The target is a DUF6933 domain-containing protein from Echinicola jeungdonensis, possibly a single domain of it.

Target sequence: MKKIIIKGYFMANIYCTKKLEKLIGKKNMAANPSENLLGNWNANIFTFKQRKCLILVNEETYYSVLFLDVLKADILNFHHLFYERLIEQLTYDHIHFPHEYSPKILNDLQPIFLPTNNNRRILGVMNQFISDTVFHIDYFFEGKLADVDVSFINNKLTTDLVKALMVKGEGDTWTNGQPITAMKTKISECCHP

Starting minibinder: MSKSGQSYSPEELIGRLETFAIGESNPEIKDFYRDLVRRLKENPGTLEQVDEELRRKYREIAQ

Structure prediction before any mutation:
């Protein structure tokens, strides 16, 4: 059967850490980024109790998508896993696309892995999110990965405060800097005519 | 018998709980974090009791 290449306006550009590059291999990576709808992502792999886990963090909104207990084969054939987890998490967080960008658009979004872009701000946030994920799994689920509700844990990251999103208000006050809010805004802005 | 595989110092737990309290929208849970932080700051020797209370609360929330 001939592979049908769908020309999309929208790719998910996923910049890898060096650790993730080694797992994926350069032959499975794109050389250059493509046009995207939701902005670029950074991804890292981590281990929890000898199981592979993946985290994606949006460069603009700091919205995260967690993938717990994944196989290398699933990462190398990432479209299905990416689509399922992304739509699952957006739904859990009550983030809805306008009708012009139905959930079907997410199914057509093609993830591509790219070499690291050395975005130190995102790398720092990803490391913090990984540390918080381990804390939450331990405390909420006693470290029992099989019992974890991934969307629940992920929501703790998307509703937490990220310093880069916080804007100093008048006096000593700060505006709320949650990734979930930034992602809602991004989706709304991308879909506004 | 201790089941914890991960041990946090009073300082590490205070830092996390303070951050969690700032972002928490549920006022009962926000106050819970702040109470644990206050107790740890006043007496770091309460760490084991505070940790167990936090774990118990989190298990209740996750149900």
């Amino acid at each position: 059967m001939k592979k049908i290449i769908i020309k999309g306006y929208f790719m998910a550009n996923i910049y890898c850490t060096k650790k993730l590059e080694k797992l994926i291999g350069k032959k499975n990576m794109a050389a250059n980024p493509s046009e995207n709808l939701l902005g670029n992502w950074n991804a890292n792999i981590f281990t929890f109790k000898q199981r592979k886990c993946l985290i994606l963090v949006n460069e603009e909104t700091y919205y995260s998508v967690l993938f717990l207990d994944v196989l290398k084969a699933d990462i190398l054939n990432f479209h299905h896993l990416f689509y399922e987890r992304l739509i699952e998490q957006l739904t859990y967080d009550h983030i809805h696309f306008p009708h012009e960008y139905s959930p079907k658009i997410l199914n057509d979004l093609q993830p591509i892995f790219l070499p690291t872009n050395n975005n130190r701000r995102i790398l720092g946030v990803m490391n913090q999110f990984i540390s918080d994920t381990v804390f939450h799994i331990d405390y909420f689920f006693e470290g029992k990965l099989a019992d974890v509700d991934v969307s629940f844990i992920n929501n703790k990251l998307t509703t937490d405060l990220v310093k880069a999103l916080m804007v100093k208000g008048e006096g000593d006050t700060w505006t709320n800097g949650q990734p979930i809010t930034a992602m809602k805004t991004k989706i709304s802005e991308c879909c506004h005519p | 018998m201790s089941k914890s595989g991960q041990s946090y110092s009073p300082e590490e737990l205070i830092g996390r709980l303070e951050t969690f309290a700032i972002g928490e929208s549920n006022p009962e849970i926000k106050d819970f974090y702040r109470d644990l932080v206050r107790r740890l700051k006043e007496n770091p020797g309460t760490l084991e009791q505070v940790d167990e209370e936090l774990r118990r609360k989190y298990r209740e929330i996750a149900q």

All structures and binding effects described here are computed predictions rather than experimental measurements.

What does p.Asp51Tyr + p.Ala62Met do in the binder's third helix, where Asp51 hydrogen-bonds to and rests against target Tyr139, and Ala62 meets target Phe140 and Phe141? The variant is a far poorer predicted binder than the starting design, which remains the template, the best design so far. No reliable pose emerges. A bulky ring replacing the small hydrogen-bond acceptor may crowd Tyr139, but this step cannot separate the substitutions.

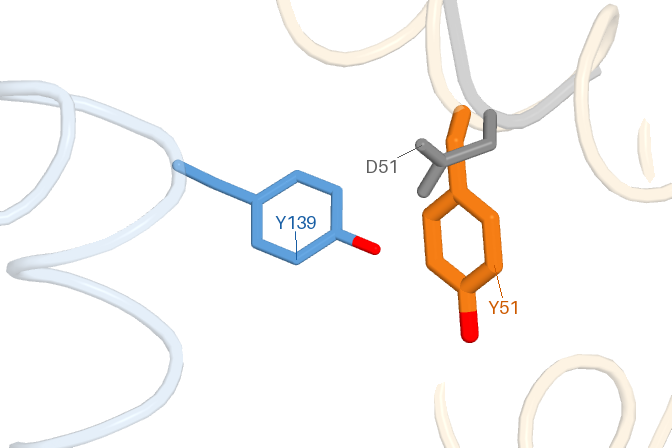
The variant with p.Asp51Tyr is overlaid on the earlier pose near target Tyr139, with the old side chain gray, the new one orange and the target blue. In every panel, a dashed line is a polar contact in that particular model; the text counts only contacts that most of the models share.

How does p.Ala62Met fare alone, lengthening the side chain that touches target Phe140 and Phe141? It underperforms in silico and is dropped. Met62 keeps those contacts and reaches target Phe152. Its flexible, nonpolar chain seems suited to this aromatic patch, so the contacts do not explain the decline.

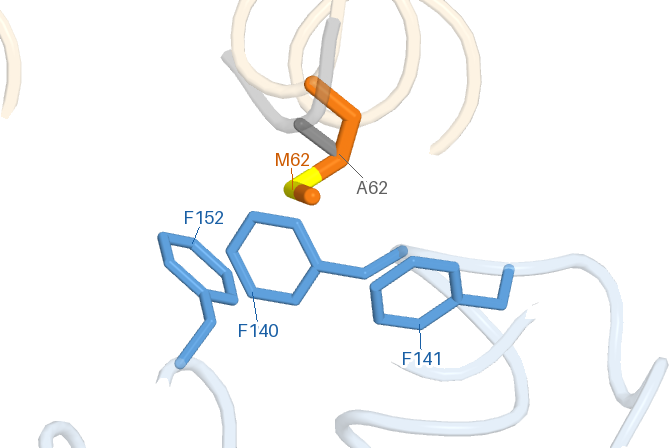
p.Ala62Met is shown with target Phe140, Phe141 and Phe152.

What about p.Tyr8Asp + p.Arg16Met? The binder's loop residue Tyr8 lies against target Phe135 and Tyr139, while Arg16, in the first helix, hydrogen-bonds to target Ser131, forms a salt bridge with Asp132 and touches Phe135. The pair is predicted to diminish binding sharply and is discarded. With no dependable pose, the cause is uncertain: aspartate puts charge beside aromatic rings, and methionine cannot reproduce arginine's polar bonds.

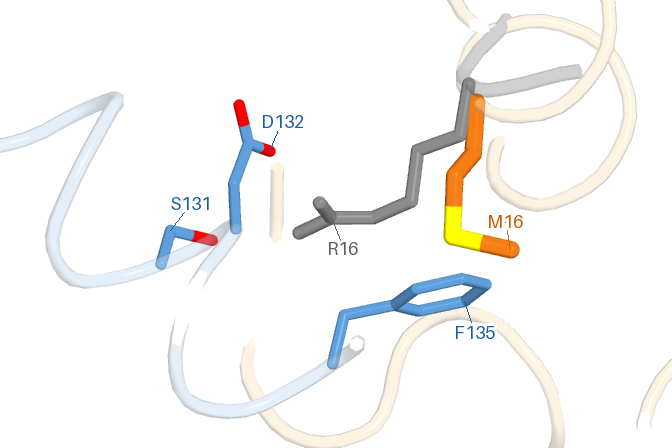
The variant with p.Arg16Met is overlaid on the earlier pose beside target Ser131, Asp132 and Phe135.

How does p.Arg16Tyr + p.Gly23Ser compare, replacing that same arginine and a first-helix glycine that only grazes target Thr159, Leu161 and Gln178? It is a better predicted binder and becomes the template. Tyr16 gives up the salt bridge but still bonds to Ser131 and lies against Phe135. Ser23 nestles against target Asp160, hydrogen-bonding to it and to the backbone of Leu161. Anchoring this target loop may help, though neither substitution is tested alone.

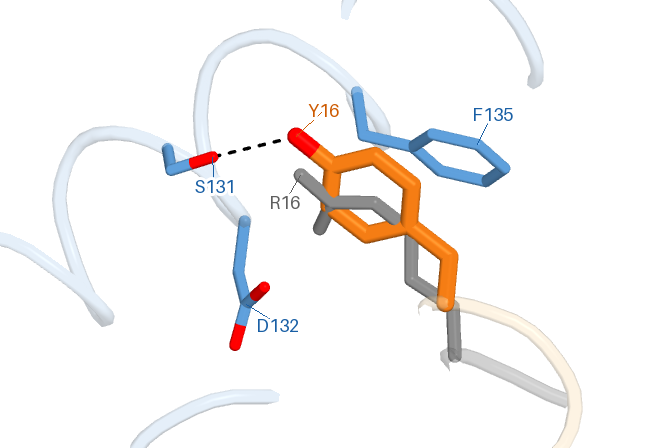
p.Arg16Tyr is shown with target Ser131, Asp132 and Phe135.

What follows from p.Gln6Met, at a binder loop position that just brushes target Asp138? The substitution is predicted to stabilize the complex and is carried forward. Met6 makes no lasting target contact, but neighboring Ser7 gains a hydrogen bond to Asp138. The benefit may therefore be indirect, arising from how the loop settles.

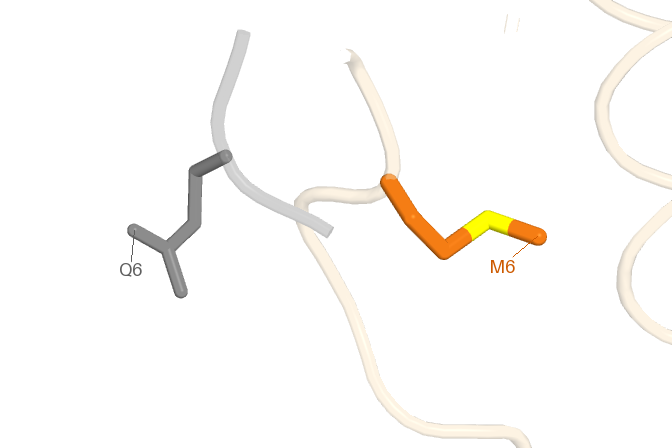
p.Gln6Met is shown with the old binder overlaid on the new pose and no target residue near enough to draw.

What happens with p.Ser7Glu + p.Arg59Met, which replaces that serine and a third-helix arginine salt-bridged to target Glu142? The variant scores far below the template and is set aside. Neither new residue holds a target contact, and the pose shifts. Binder Tyr8 now bonds to Asp138, while Ser23 loses its bond to Asp160 and changes how it meets Leu161. Adding negative charge and removing positive charge both plausibly suit this acidic stretch of the target poorly.

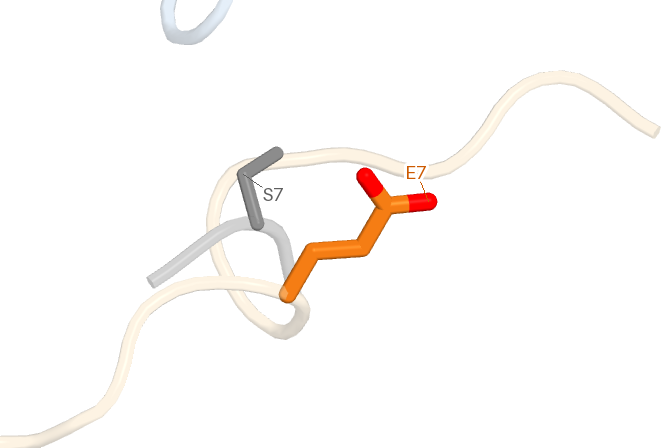
p.Ser7Glu is shown with the old binder overlaid on the new pose and no target residue within drawing range.

What is the effect of p.Arg55Lys, given that Arg55, in the third helix, salt-bridges to target Asp138, hydrogen-bonds to its backbone and lies along Tyr139? It is predicted to diminish binding, so arginine stays. Lys55 retains only the Tyr139 contact, and binder Tyr8 replaces Ser7 in bonding to Asp138. Charge alone seems insufficient, probably because arginine's broad guanidinium group can donate hydrogen bonds over a wider span.

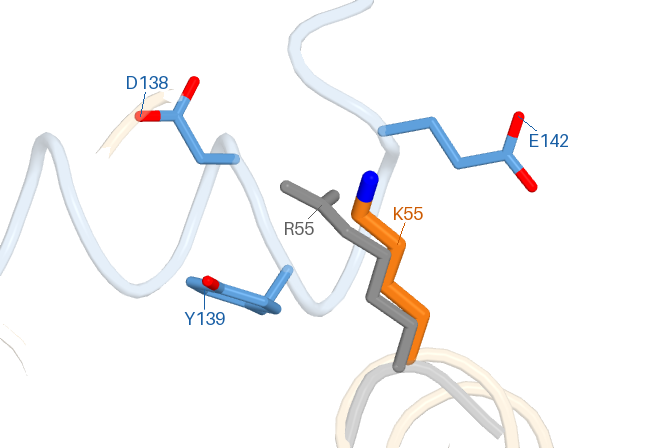
p.Arg55Lys is shown with target Asp138, Tyr139 and Glu142.

How does the binder respond to p.Phe20Gly, where the first-helix ring sits against target Asp132, Phe135 and His136? It underperforms badly in silico, and the template stands. Gly20 has no persistent target contact, and a new touch between binder Ala62 and target Phe140 does not compensate. Removing the ring probably leaves a gap, and glycine may also loosen the helix.

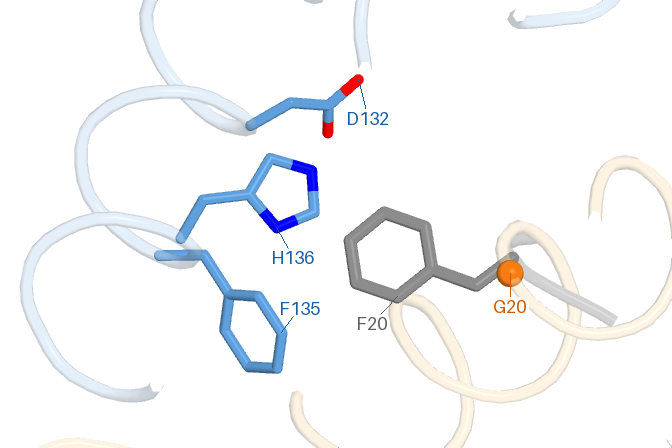
p.Phe20Gly is shown with target Asp132, Phe135 and His136.

What comes of p.Asp51His + p.Leu54Trp, when Asp51 bonds to target Tyr139 and Leu54, a helical turn away, contacts Phe135 and Tyr139? The pair is predicted to destabilize the complex severely and is rejected. The variant has no trustworthy pose. Larger rings may overfill the space around Tyr139, although either substitution could be responsible.

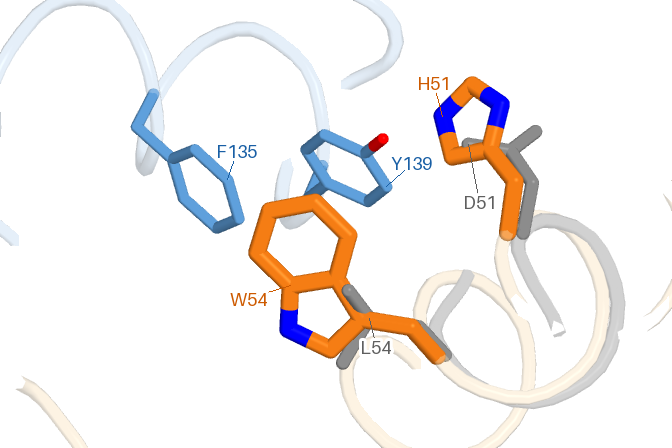
The variant with p.Asp51His + p.Leu54Trp is overlaid on the earlier pose near target Phe135 and Tyr139.

Where does p.Leu13Ile lead, exchanging a first-helix leucine that contacts target Phe135 for its isomer? It gives a much poorer predicted binder, and leucine is retained. Ile13 still touches Phe135, but binder Tyr58 loses that ring and Ser7 loses its bond to Asp138. Branching closer to the backbone may disturb the surrounding packing, though the contacts only partly explain so large a drop.

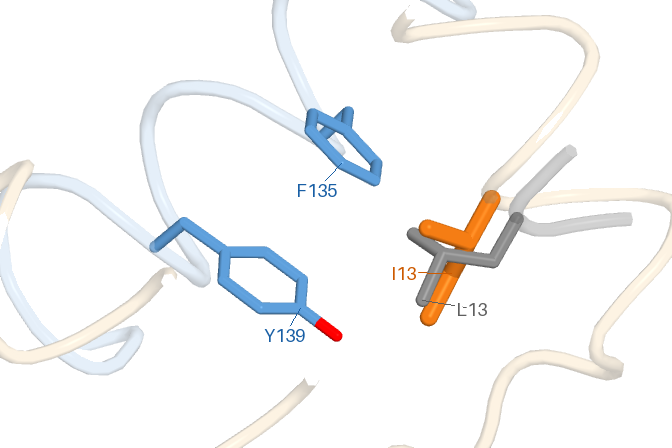
p.Leu13Ile is shown with target Phe135 and Tyr139.

What about p.Thr19Arg + p.Ala62Met? Thr19, in the first helix, has no stable target contact, and Ala62 now only skims target Phe140 and Phe152. This variant outperforms the template in silico and replaces it. Arg19 lies against target Gln128 and salt-bridges to Asp132, the partner that Arg16 once held. Met62 contacts Phe140, Phe141 and Phe152, while binder Tyr58 leaves Phe135. Since methionine alone underperformed earlier, the salt bridge is a tempting explanation, but the template has since changed and neither substitution is isolated here.

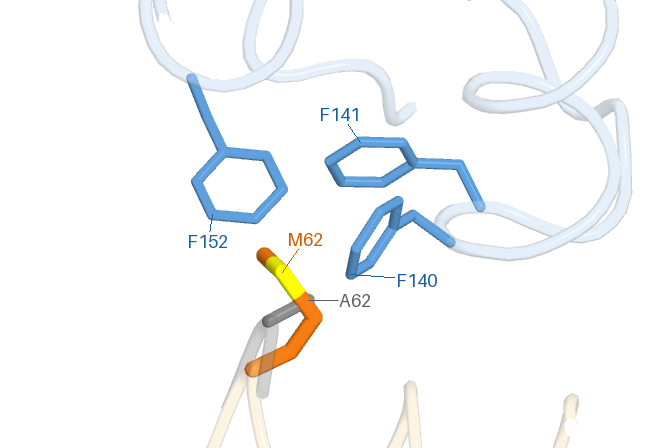
p.Ala62Met is shown beside target Phe140, Phe141 and Phe152.

How does p.Ile22Lys + p.Arg55Tyr fare? Ile22, in the first helix, scarcely reaches target Leu161, while Arg55 now salt-bridges to both Asp138 and Glu142, alongside its backbone bond and Tyr139 contact. The pair scores below the template and is not kept. Lys22 remains marginal. Tyr55 touches Tyr139 and hydrogen-bonds to Glu142 but lets go of Asp138, where binder Tyr8 again replaces Ser7. As with lysine at position 55, losing arginine's hold on Asp138 may be the cost.

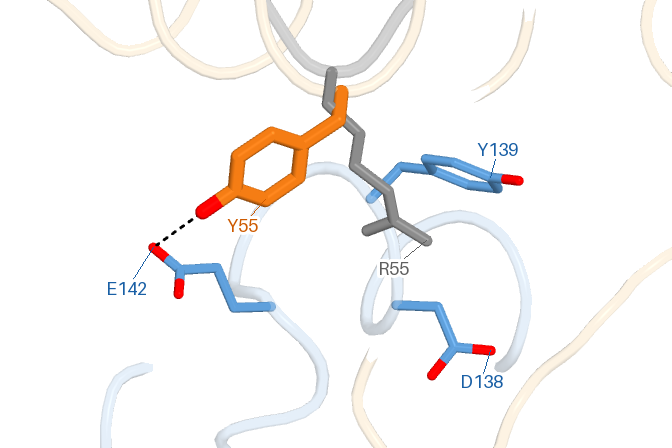
p.Arg55Tyr is shown with target Asp138, Tyr139 and Glu142.

What does p.Leu17Phe + p.Leu54Tyr do, with first-helix Leu17 at the fringe of target Phe135 and Leu54 against Tyr139? It is predicted to diminish binding greatly, so both leucines stay. Both new rings contact Phe135, and Tyr54 also meets Tyr139, but binder Arg55 loses its salt bridges and Ser7 its hydrogen bond. The added bulk may push these polar groups out of alignment.

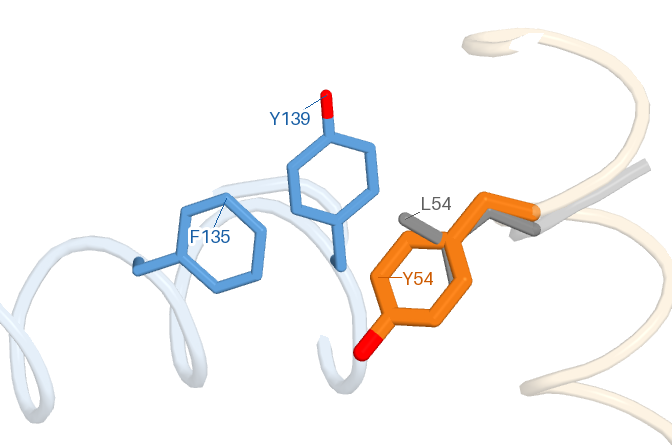
p.Leu54Tyr is shown with target Phe135 and Tyr139.

What happens when p.Phe20Asp replaces the ring resting on target Asp132, Phe135 and His136? The result is a poorer predicted binder, and the template is unchanged. Asp20 hydrogen-bonds to His136 but gives up the ring's packing. Binder Ser7 also releases Asp138, and Arg55 releases Glu142. A polar bond apparently cannot make up for the lost nonpolar surface.

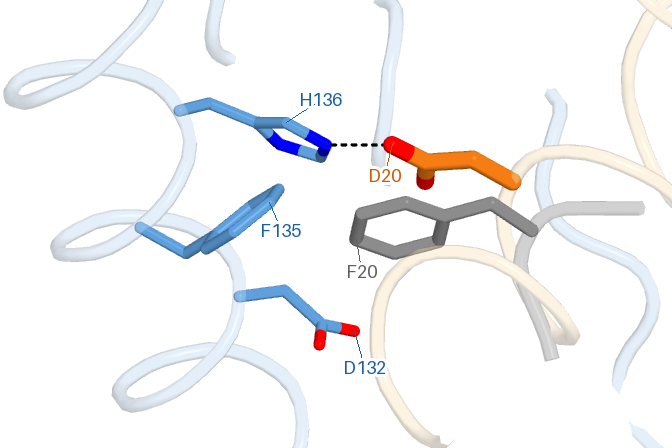
p.Phe20Asp is shown with target Asp132, Phe135 and His136.

And p.Leu17Ala + p.Phe20Asn, changing that ring together with the leucine that lightly touches target Phe135? The combination is predicted to destabilize the complex heavily and is dropped. Ala17 has no steady partner, and Asn20 bonds to target Lys156 in a shifted pose. Binder Ser7, Tyr16 and Ser23 lose their bonds to Asp138, Ser131 and Asp160, respectively. Shrinking both side chains probably removes the support that seats the helix over Phe135.

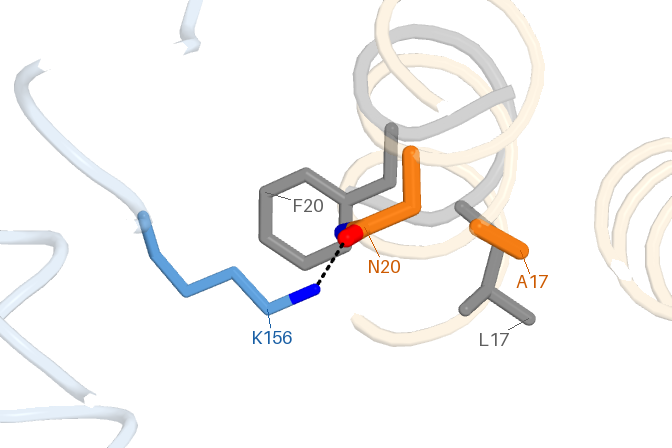
p.Leu17Ala + p.Phe20Asn is shown near target Lys156, with the old binder overlaid on the new pose.

How does p.Ser23His compare, where serine hydrogen-bonds to target Asp160 and the backbone of Leu161? It underperforms in silico, so serine remains. His23 still bonds to Asp160 and leans on both residues, but the backbone bond disappears. A small hydroxyl probably fits this loop better than a ring.

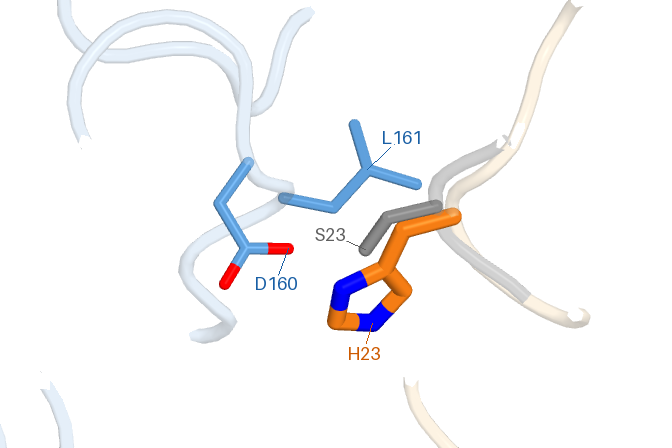
p.Ser23His is shown with target Asp160 and Leu161.

What results from p.Arg19Phe + p.Tyr58Phe, when Arg19 touches target Gln128 and salt-bridges to Asp132, and third-helix Tyr58 lies against Tyr139 and Phe140? The variant scores far below the template and is discarded. Phe58 keeps the tyrosine's contacts, whereas Phe19 moves to target Asp160. Binder Ser23 loses its bond there, Ser7 releases Asp138, and Phe20 leaves Asp132. Losing the salt bridge and crowding Ser23 is a plausible cause, but the missing hydroxyl at position 58 may also matter.

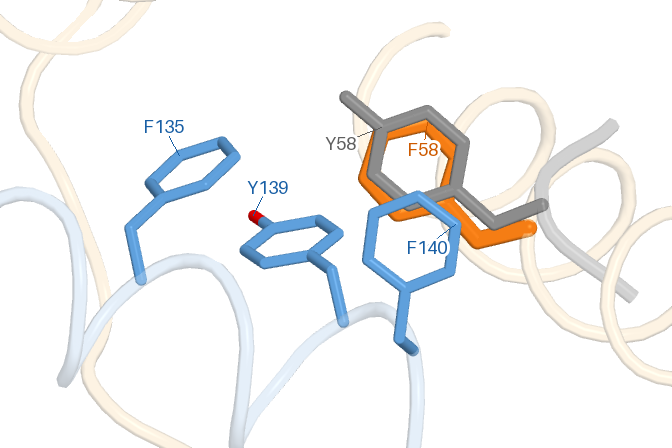
p.Tyr58Phe is shown with target Phe135, Tyr139 and Phe140.

Which design is best overall? It carries p.Gln6Met + p.Arg16Tyr + p.Thr19Arg + p.Gly23Ser + p.Ala62Met and is a far better predicted binder than the starting design, with a confidently modelled interface.

Final sequence: MSKSGMSYSPEELIGYLERFAISESNPEIKDFYRDLVRRLKENPGTLEQVDEELRRKYREIMQ

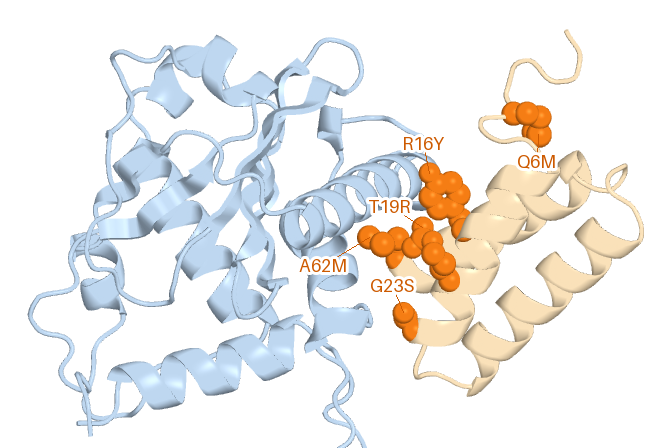
The final complex is shown with the target pale blue, the binder pale orange and the side chains that differ from the start as orange spheres.

What does this target want from a binder? The predictions favor closely fitted nonpolar side chains over its aromatic helix. Binder Tyr8, Leu13, Tyr16 and Phe20 cover target Phe135, while Leu54, Tyr58, Ile61 and Met62 cover the stretch from Tyr139 to Phe141. Single substitutions support leucine at 13 and a ring at 20, whereas methionine at 62 has mixed support.

Around this patch, the predictions favor arginines at binder positions 19, 55 and 59, facing target Asp132, Asp138 and Glu142, with the most direct evidence at 55. Small polar side chains complete the modelled interface: Ser7 bonds to target Asp138, Ser23 to Asp160 and the Leu161 backbone, and Asp51 to Tyr139. Met6 appears to help indirectly.

The predictions disfavor stripping the ring from position 20, enlarging Ser23 to histidine, and even the conservative swaps to isoleucine at 13 or lysine at 55. Rings at 17, 51 or 54 and acids at 7 or 8 also look unpromising, although these appear only in paired substitutions.